# Fitting a nanobody to the strands of CheW

How can a flexible loop hold a surface where greasy side chains, charged groups and backbone all lie close together? It must cover the hydrophobic groups without leaving polar ones buried and unpaired. That is the problem on this site of the purine-binding chemotaxis protein CheW from Mesoaciditogaceae, which is built largely of beta strands.

Target: MTVKAPEKPFEILGLIINDREYAVDIEMVELIVETPEIAKVPNSKDFLKGVMNLRGRIVPVVDTKKLTKSSGKESNPNSNIVITRIEDNEVGFLVDSVTEVMWVKPDEFDTTLKIDGSSYVKGVIMKGNRLLSFLDLAKIVKDEIDSNI

Starting nanobody: QVQLQESGGGLVQAGGSLRLSCAASGNITNINIMGWYRQAPGKERELVASITSDGSTNYADSVKGRFTISRDNAKNTVYLQMNSLKPEDTAVYYCAAEIEFPLSPDSRKPVYYLYWGQGTQVTVSS

The predicted pose of the binder on its target:
Amino acid sequence: MTVKAPEKPFEILGLIINDREYAVDIEMVELIVETPEIAKVPNSKDFLKGVMNLRGRIVPVVDTKKLTKSSGKESNPNSNIVITRIEDNEVGFLVDSVTEVMWVKPDEFDTTLKIDGSSYVKGVIMKGNRLLSFLDLAKIVKDEIDSNI
Amino acid sequence: QVQLQESGGGLVQAGGSLRLSCAASGNITNINIMGWYRQAPGKERELVASITSDGSTNYADSVKGRFTISRDNAKNTVYLQMNSLKPEDTAVYYCAAEIEFPLSPDSRKPVYYLYWGQGTQVTVSS
Repeated sequence: MTVKAPEKPFEILGLIINDREYAVDIEMVELIVETPEIAKVPNSKDFLKGVMNLRGRIVPVVDTKKLTKSSGKESNPNSNIVITRIEDNEVGFLVDSVTEVMWVKPDEFDTTLKIDGSSYVKGVIMKGNRLLSFLDLAKIVKDEIDSNI
Repeated sequence: QVQLQESGGGLVQAGGSLRLSCAASGNITNINIMGWYRQAPGKERELVASITSDGSTNYADSVKGRFTISRDNAKNTVYLQMNSLKPEDTAVYYCAAEIEFPLSPDSRKPVYYLYWGQGTQVTVSS
């Protein structure tokens, strides 16, 4: 299996989900918020935590613990939502916390490693002694959100 | 770290006016949007008004023509002039600001974190 490595450095936002480090492409991130009250949507998929009101707009909130192989617990009171925009879809991703923004060099990203086994992880970032699973937010939105619009 | 401090709330008769202010302090980099939200007992927090760094404004329909938001970028301060107050304007008013999350000097896209103030009570008596 041949996977094309990135040829240029790229920028990520670090996240914590169930005490594990993840990363997302910063180009998709609009805003980080502390988790507000989330209105549940009847008969929705279990990965959909609900909806939130963001500045007068209704934003669906994805529970990342349901989409990763992390142990499932309800979010604690200090959880964050990472607000993203992906091809005109505004989607929030519920995470335990955010850590930092960092540059990742091509030789720090390995698409052949698979720590968590999730179908939405597209590689592992090796930054010094840290290992971060790179989440494919665009795939999550396409498979789980766009198919229901 | 970053703190938002509201002031100017209080008790006022219907038809009266109040001016709220909110100053951001601490390790402030860039502030994208500042605004005011309110929450009445038993209701969800709602946007009242927001203002971008270049001065573009957005108002809730319920306050258009009565409230005016303004901002002093040099002081990292936002103001809300509230005129023609009604009993239904009674709420806790919260300052909010989207402040740049620390990034490397090379970053092309800022990422913002939404901060909240502690809230100030506005009570409009009939």

All structures and binding effects here are computed predictions and may be mistaken. Residues are numbered sequentially along each chain, not by an antibody scheme. Every mutant is made from, and compared with, the current lead, which at first is the starting nanobody.

## Mutant 1

Problem: What follows from two mutations in the binder's CDR3, K to Y at position 109 and L to W at position 114?

Solution: The pair is predicted to be strongly deleterious, and no reliable complex emerges. In the lead, K109 hydrogen-bonds to the backbone of target E27 and V29, while L114 pairs its backbone with target I32 and rests against V33. Tyrosine may not replace the lysine's bonds, or tryptophan may be too bulky.

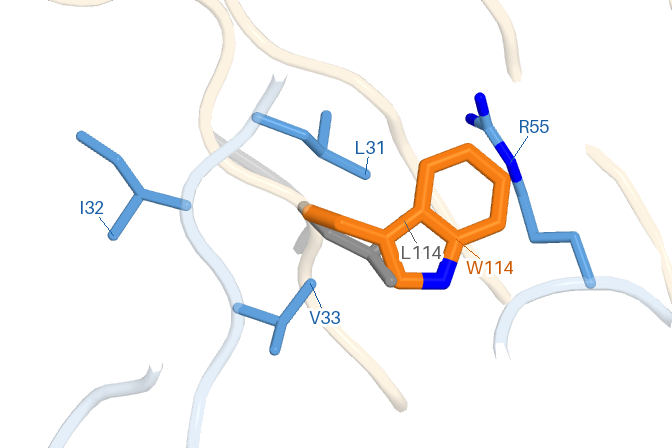
L to W at position 114 near target I32 and V33, with the old side chain gray, the new one orange and target residues blue. Dashes in these pictures mark polar contacts in a single prediction; the text counts only contacts that most of the models share.

## Mutant 2

Problem: How does CDR3 respond to Y to R at position 112 with Y to T at position 113?

Solution: This is a far poorer predicted binder, with no dependable placement. The lead's Y112 pairs backbones with target I32, and its Y113 lies against target I32 and E34 and hydrogen-bonds to N80. Removing both rings may unsettle this strand pairing.

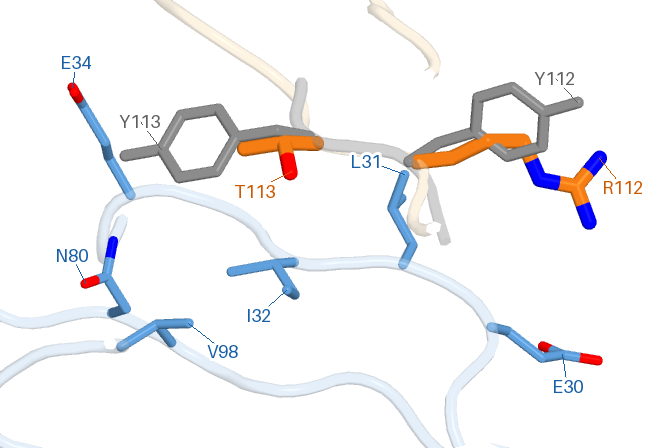
Y to R at position 112 and Y to T at position 113, near target I32, E34 and N80.

## Mutant 3

Problem: What about E to G at position 98 and F to Y at position 101, both in CDR3?

Solution: The predicted effect is strongly negative, and the binding mode is uncertain. Glycine cannot reproduce E98's salt bridge to target R55 or its contact with target L31. Tyrosine adds a hydroxyl where F101 nestles among target L13, I32 and V98 to V101. Either mutation could be responsible.

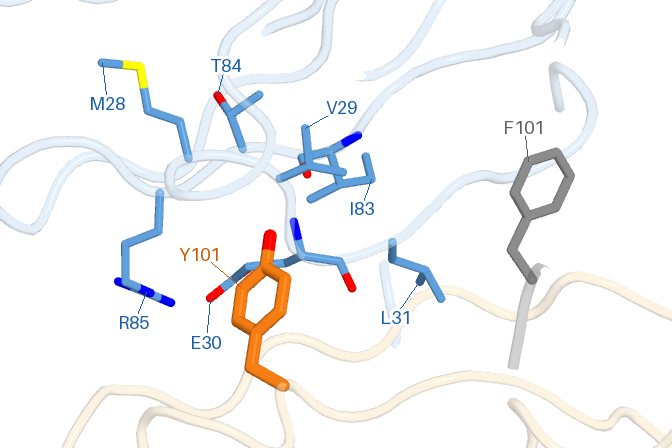
F to Y at position 101, overlaid on the lead's pose, with target M28 to L31 and I83 to R85.

## Mutant 4

Problem: What if F to Y at position 101 comes instead with Y to S at position 113?

Solution: This pair is predicted to be deleterious. Binder Y101 hydrogen-bonds to the backbone of target T99 but loses L13 and E100. Binder S113 only grazes target I32 and E34, with no bond to N80. Binder L114 and Y115 gain contacts with target E34, which apparently cannot offset the lost packing.

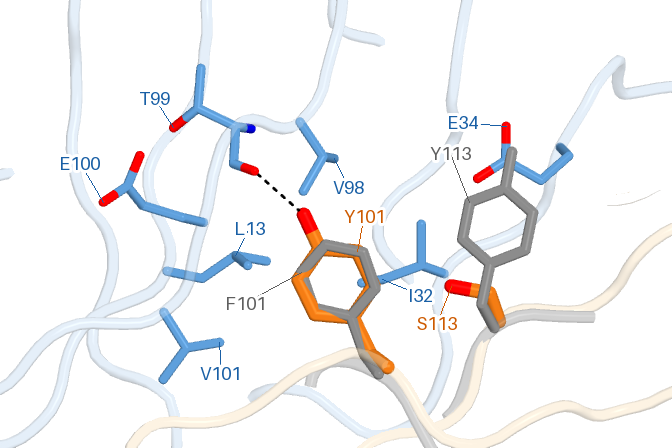
F to Y at position 101 and Y to S at position 113, near target L13, I32, E34 and T99.

## Mutant 5

Problem: What is the effect of L to Q at position 103 and Y to R at position 113, both in CDR3?

Solution: The mutant is a better predicted binder and becomes the current lead. Binder Q103 touches target V101, as leucine did. Binder R113 still lies against target I32 but gives up E34 and N80. The contacts do not explain the gain, though a positive charge may suit this glutamate-rich surface.

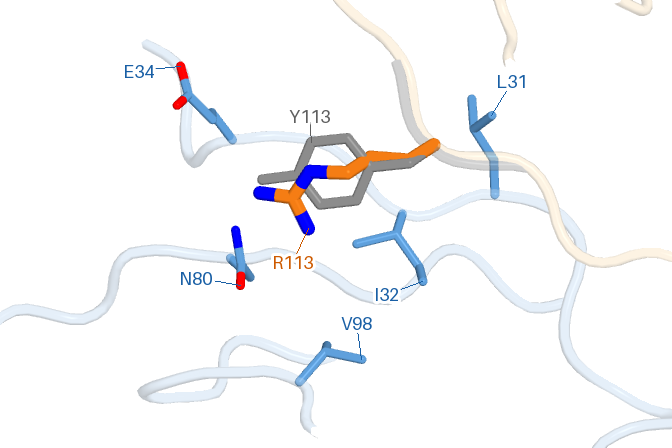
Y to R at position 113, near target I32, E34 and N80.

## Mutant 6

Problem: How do T to R at position 29 in CDR1 and S to P at position 104 in CDR3 fare?

Solution: The predicted effect is positive, and both are carried forward. Binder residue 29 makes no lasting contact before or after. In the preceding lead S104 only brushes target W103, whereas P104 sits against V101 and W103. Binder F101, K109 and V111 also gain contacts, with target L13, I26 and V101 respectively. Proline may stiffen the loop while offering a nonpolar ring, but it is not tested alone.

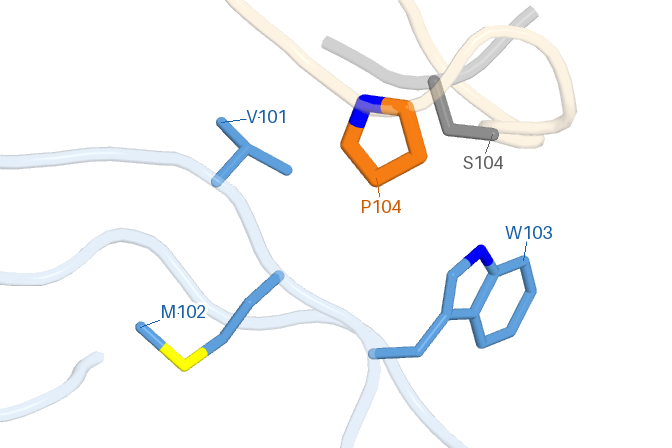
S to P at position 104, beside target V101, M102 and W103.

## Mutant 7

Problem: What does S to A at position 107 in CDR3 do?

Solution: It is predicted to be deleterious. The binder's serine hydrogen-bonds to target E11, while alanine hardly reaches E11 or W103. Binder V111 also loses target V101. Since only a hydroxyl is removed, its bond to the glutamate probably helps position the loop.

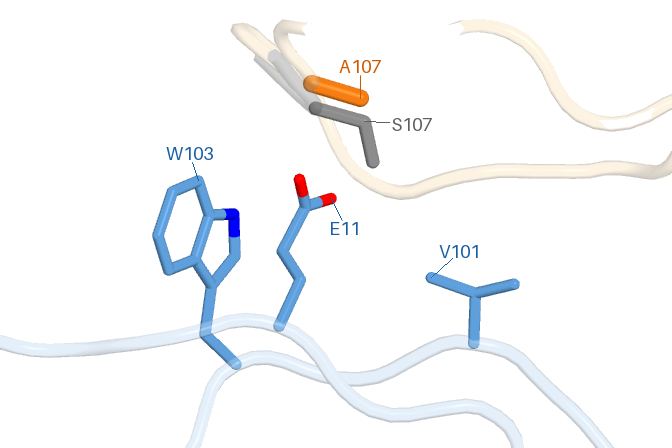
S to A at position 107, near target E11 and W103.

## Mutant 8

Problem: What results from S to N at position 107 with R to Y at position 108 in CDR3?

Solution: The result is a poorer predicted binder. Binder N107, though polar, misses serine's bond to target E11. Binder Y108 loses arginine's backbone bond to E11 and its contact with target W103, and binder D106 stops bonding to W103. Binder V111 trades target V101 for V29. The loop's turn seems to loosen.

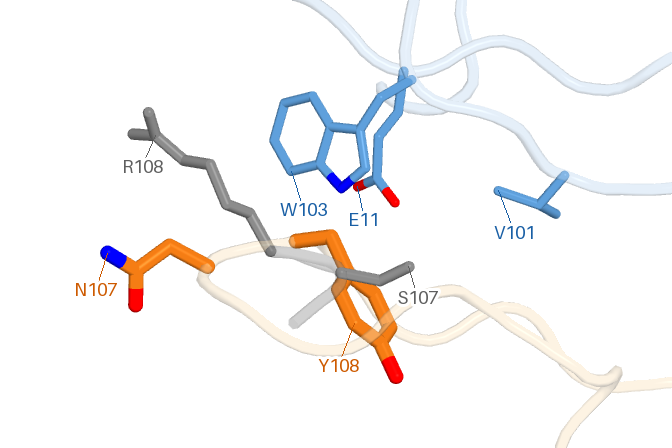
S to N at position 107 and R to Y at position 108, near target E11 and W103.

## Mutant 9

Problem: How does CDR3 take D to S at position 106 and R to N at position 113?

Solution: The predicted effect is strongly negative. Yet binder S106 still bonds to target W103, and N113 still touches target I32. The losses lie elsewhere: binder F101, R108 and V111 part from target T99, W103 and V101 respectively. Removing two charges may alter the loop's shape or electrostatics, but the contacts leave the cause unclear.

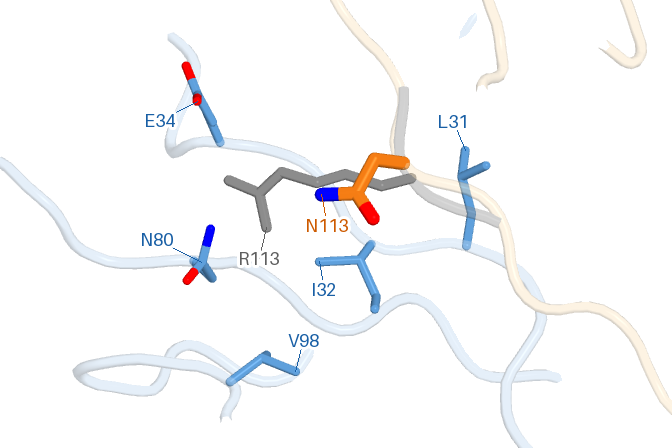
R to N at position 113, near target I32 and E34.

## Mutant 10

Problem: What happens with S to Y at position 107?

Solution: This mutation is predicted to be strongly deleterious. Neither binder Y107 nor the R108 backbone bonds to target E11. Binder D106 loses its bond to target W103, though the P105 backbone gains one. With alanine and asparagine also missing E11, the position seems to need a hydroxyl on a short side chain.

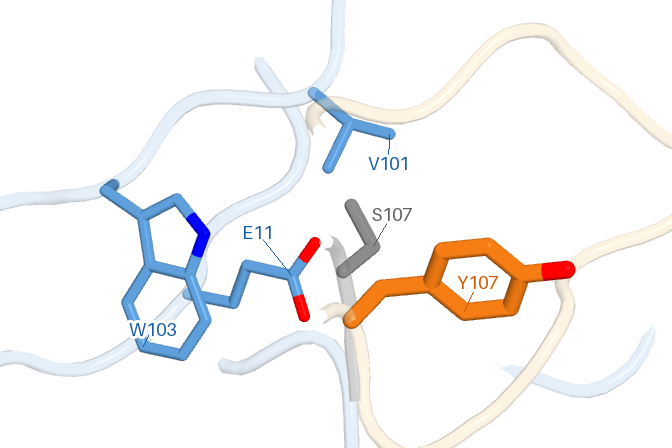
S to Y at position 107, near target E11 and W103.

## Mutant 11

Problem: What is the effect of V to L at position 111 in CDR3?

Solution: It is predicted to be beneficial, and the mutant becomes the current lead. Valine touches target I26, I32 and V101, but leucine keeps only I32. Meanwhile, in the binder's framework, Y37 bonds to the backbone of target R55, and L47 settles against target R55 and G56. The longer side chain may reseat the nanobody and bring its framework closer.

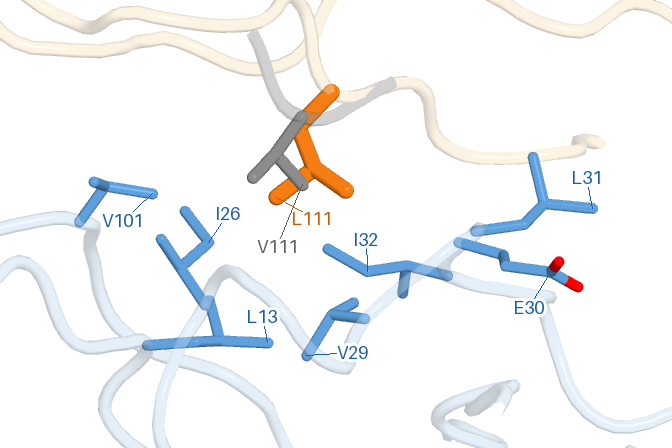
V to L at position 111, among target I26, I32 and V101.

## Mutant 12

Problem: How does Y to N at position 112 in CDR3 fare?

Solution: It gives a poorer predicted binder. The backbone bond to target I32 survives, and binder L111 gains target L31, but binder E98 loses L31 and binder L47 loses target G56. The ring may support the surrounding structure, even though this residue meets the target through its backbone.

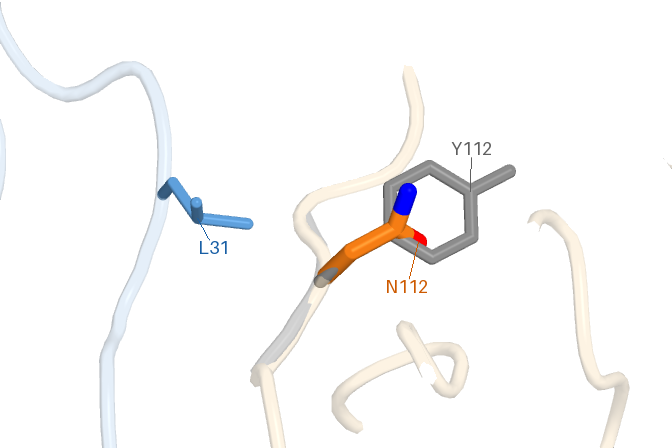
Y to N at position 112, beside target L31.

## Mutant 13

Problem: What comes of N to D at position 58 in CDR2 and L to K at position 111?

Solution: The pair is predicted to be strongly deleterious. Binder D58 loses asparagine's faint contact with target R55. Binder K111 leaves target I32 and bonds to the backbone of I26 and V29, while binder K109 loses its own bond to V29. Binder L47 and W116 lose target G56 and P36. The lysines may compete, although D58 could also contribute.

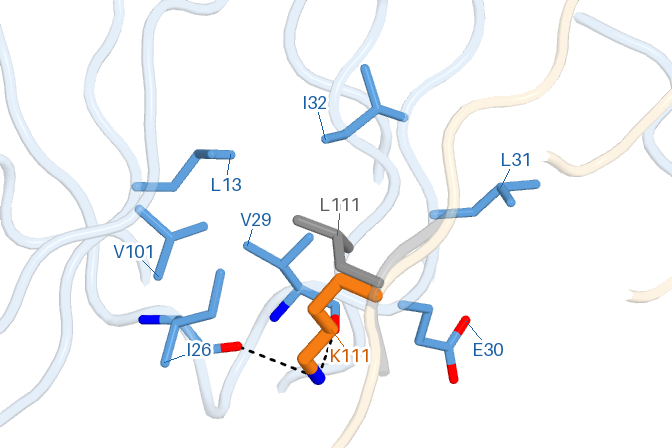
L to K at position 111, among target I26, V29 and I32.

## Mutant 14

Problem: What does L to H at position 114 in CDR3 do?

Solution: The predicted effect is negative. Histidine keeps the backbone bonds to target I32 and E34 and the contact with V33, and even adds L31. Binder W116, however, loses target V33. A flat, polar ring probably suits this nonpolar patch less well than leucine.

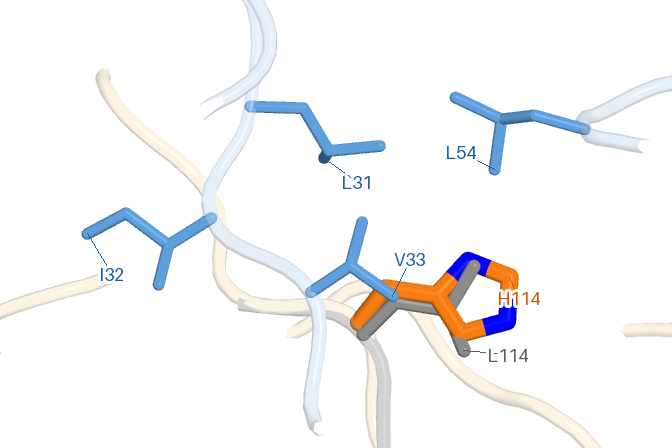
L to H at position 114, near target L31, V33 and L54.

## Mutant 15

Problem: What about L to R at position 114 with Y to P at position 115, both in CDR3?

Solution: This is a far poorer predicted binder, and it docks differently. The lead's L114 pairs with target I32 and E34, and its Y115 rests on E34. Now binder R114 makes backbone bonds to target E11 and W103, which P115 only skims. Proline may break the strand, and arginine may be unwelcome beside target V33.

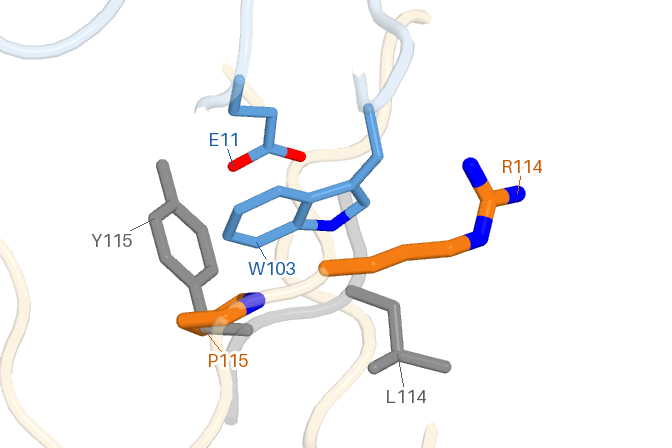
L to R at position 114 and Y to P at position 115, near target E11 and W103, with the lead overlaid on the mutant's pose.

## Mutant 16

Problem: What follows from E to R at position 98 and S to G at position 107?

Solution: The predicted effect is strongly negative, with no trustworthy complex. Binder R98 would put a positive charge where glutamate pairs with target R55, and G107 lacks the hydroxyl that bonds to target E11. Both changes plausibly hurt.

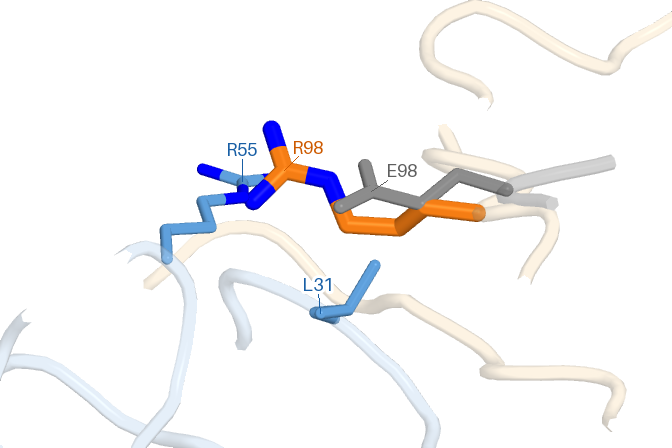
E to R at position 98, overlaid on the lead's pose, near target L31 and R55.

## The resulting design

Mutant 11 is the best overall, a far better predicted binder than the start, with a confidently modelled interface. It carries T to R at position 29, L to Q at position 103, S to P at position 104, V to L at position 111 and Y to R at position 113.

Final nanobody: QVQLQESGGGLVQAGGSLRLSCAASGNIRNINIMGWYRQAPGKERELVASITSDGSTNYADSVKGRFTISRDNAKNTVYLQMNSLKPEDTAVYYCAAEIEFPQPPDSRKPLYRLYWGQGTQVTVSS

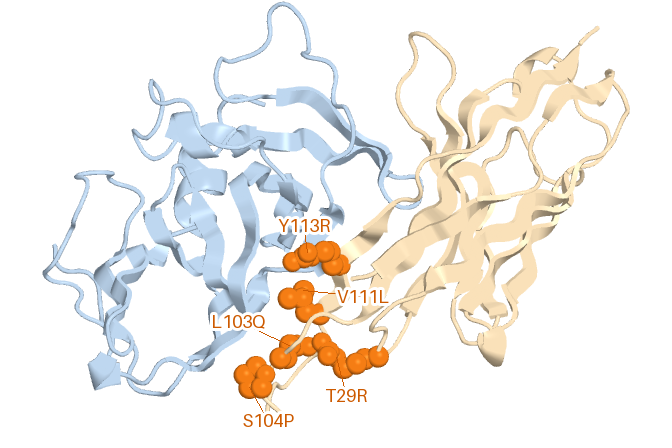
The final complex, with the target pale blue, the binder pale orange and the side chains that differ from the start as orange spheres.

## What this target wants

The predictions favor a CDR3 that pairs as a strand with target I32 to E34, through binder positions 112 and 114, extended by framework W116. Single mutations support tyrosine over asparagine at 112, leucine over histidine at 114, leucine over valine at 111, and a small hydroxyl donor, serine, at 107 facing target E11.

The evidence is less direct for the binder's acidic E98 opposite target R55, aromatic F101 in the hydrophobic patch, K109 at the target backbone around E27, and D106 and R108 near target W103, since these change only in pairs. The same caution applies to the favored Q103, P104 and long, basic R113.

The predictions argue against bulk or a missing hydroxyl at 107 and, more tentatively, against short side chains at 113, charge at 111 or 114, proline at 115 and loss of the acid at 98.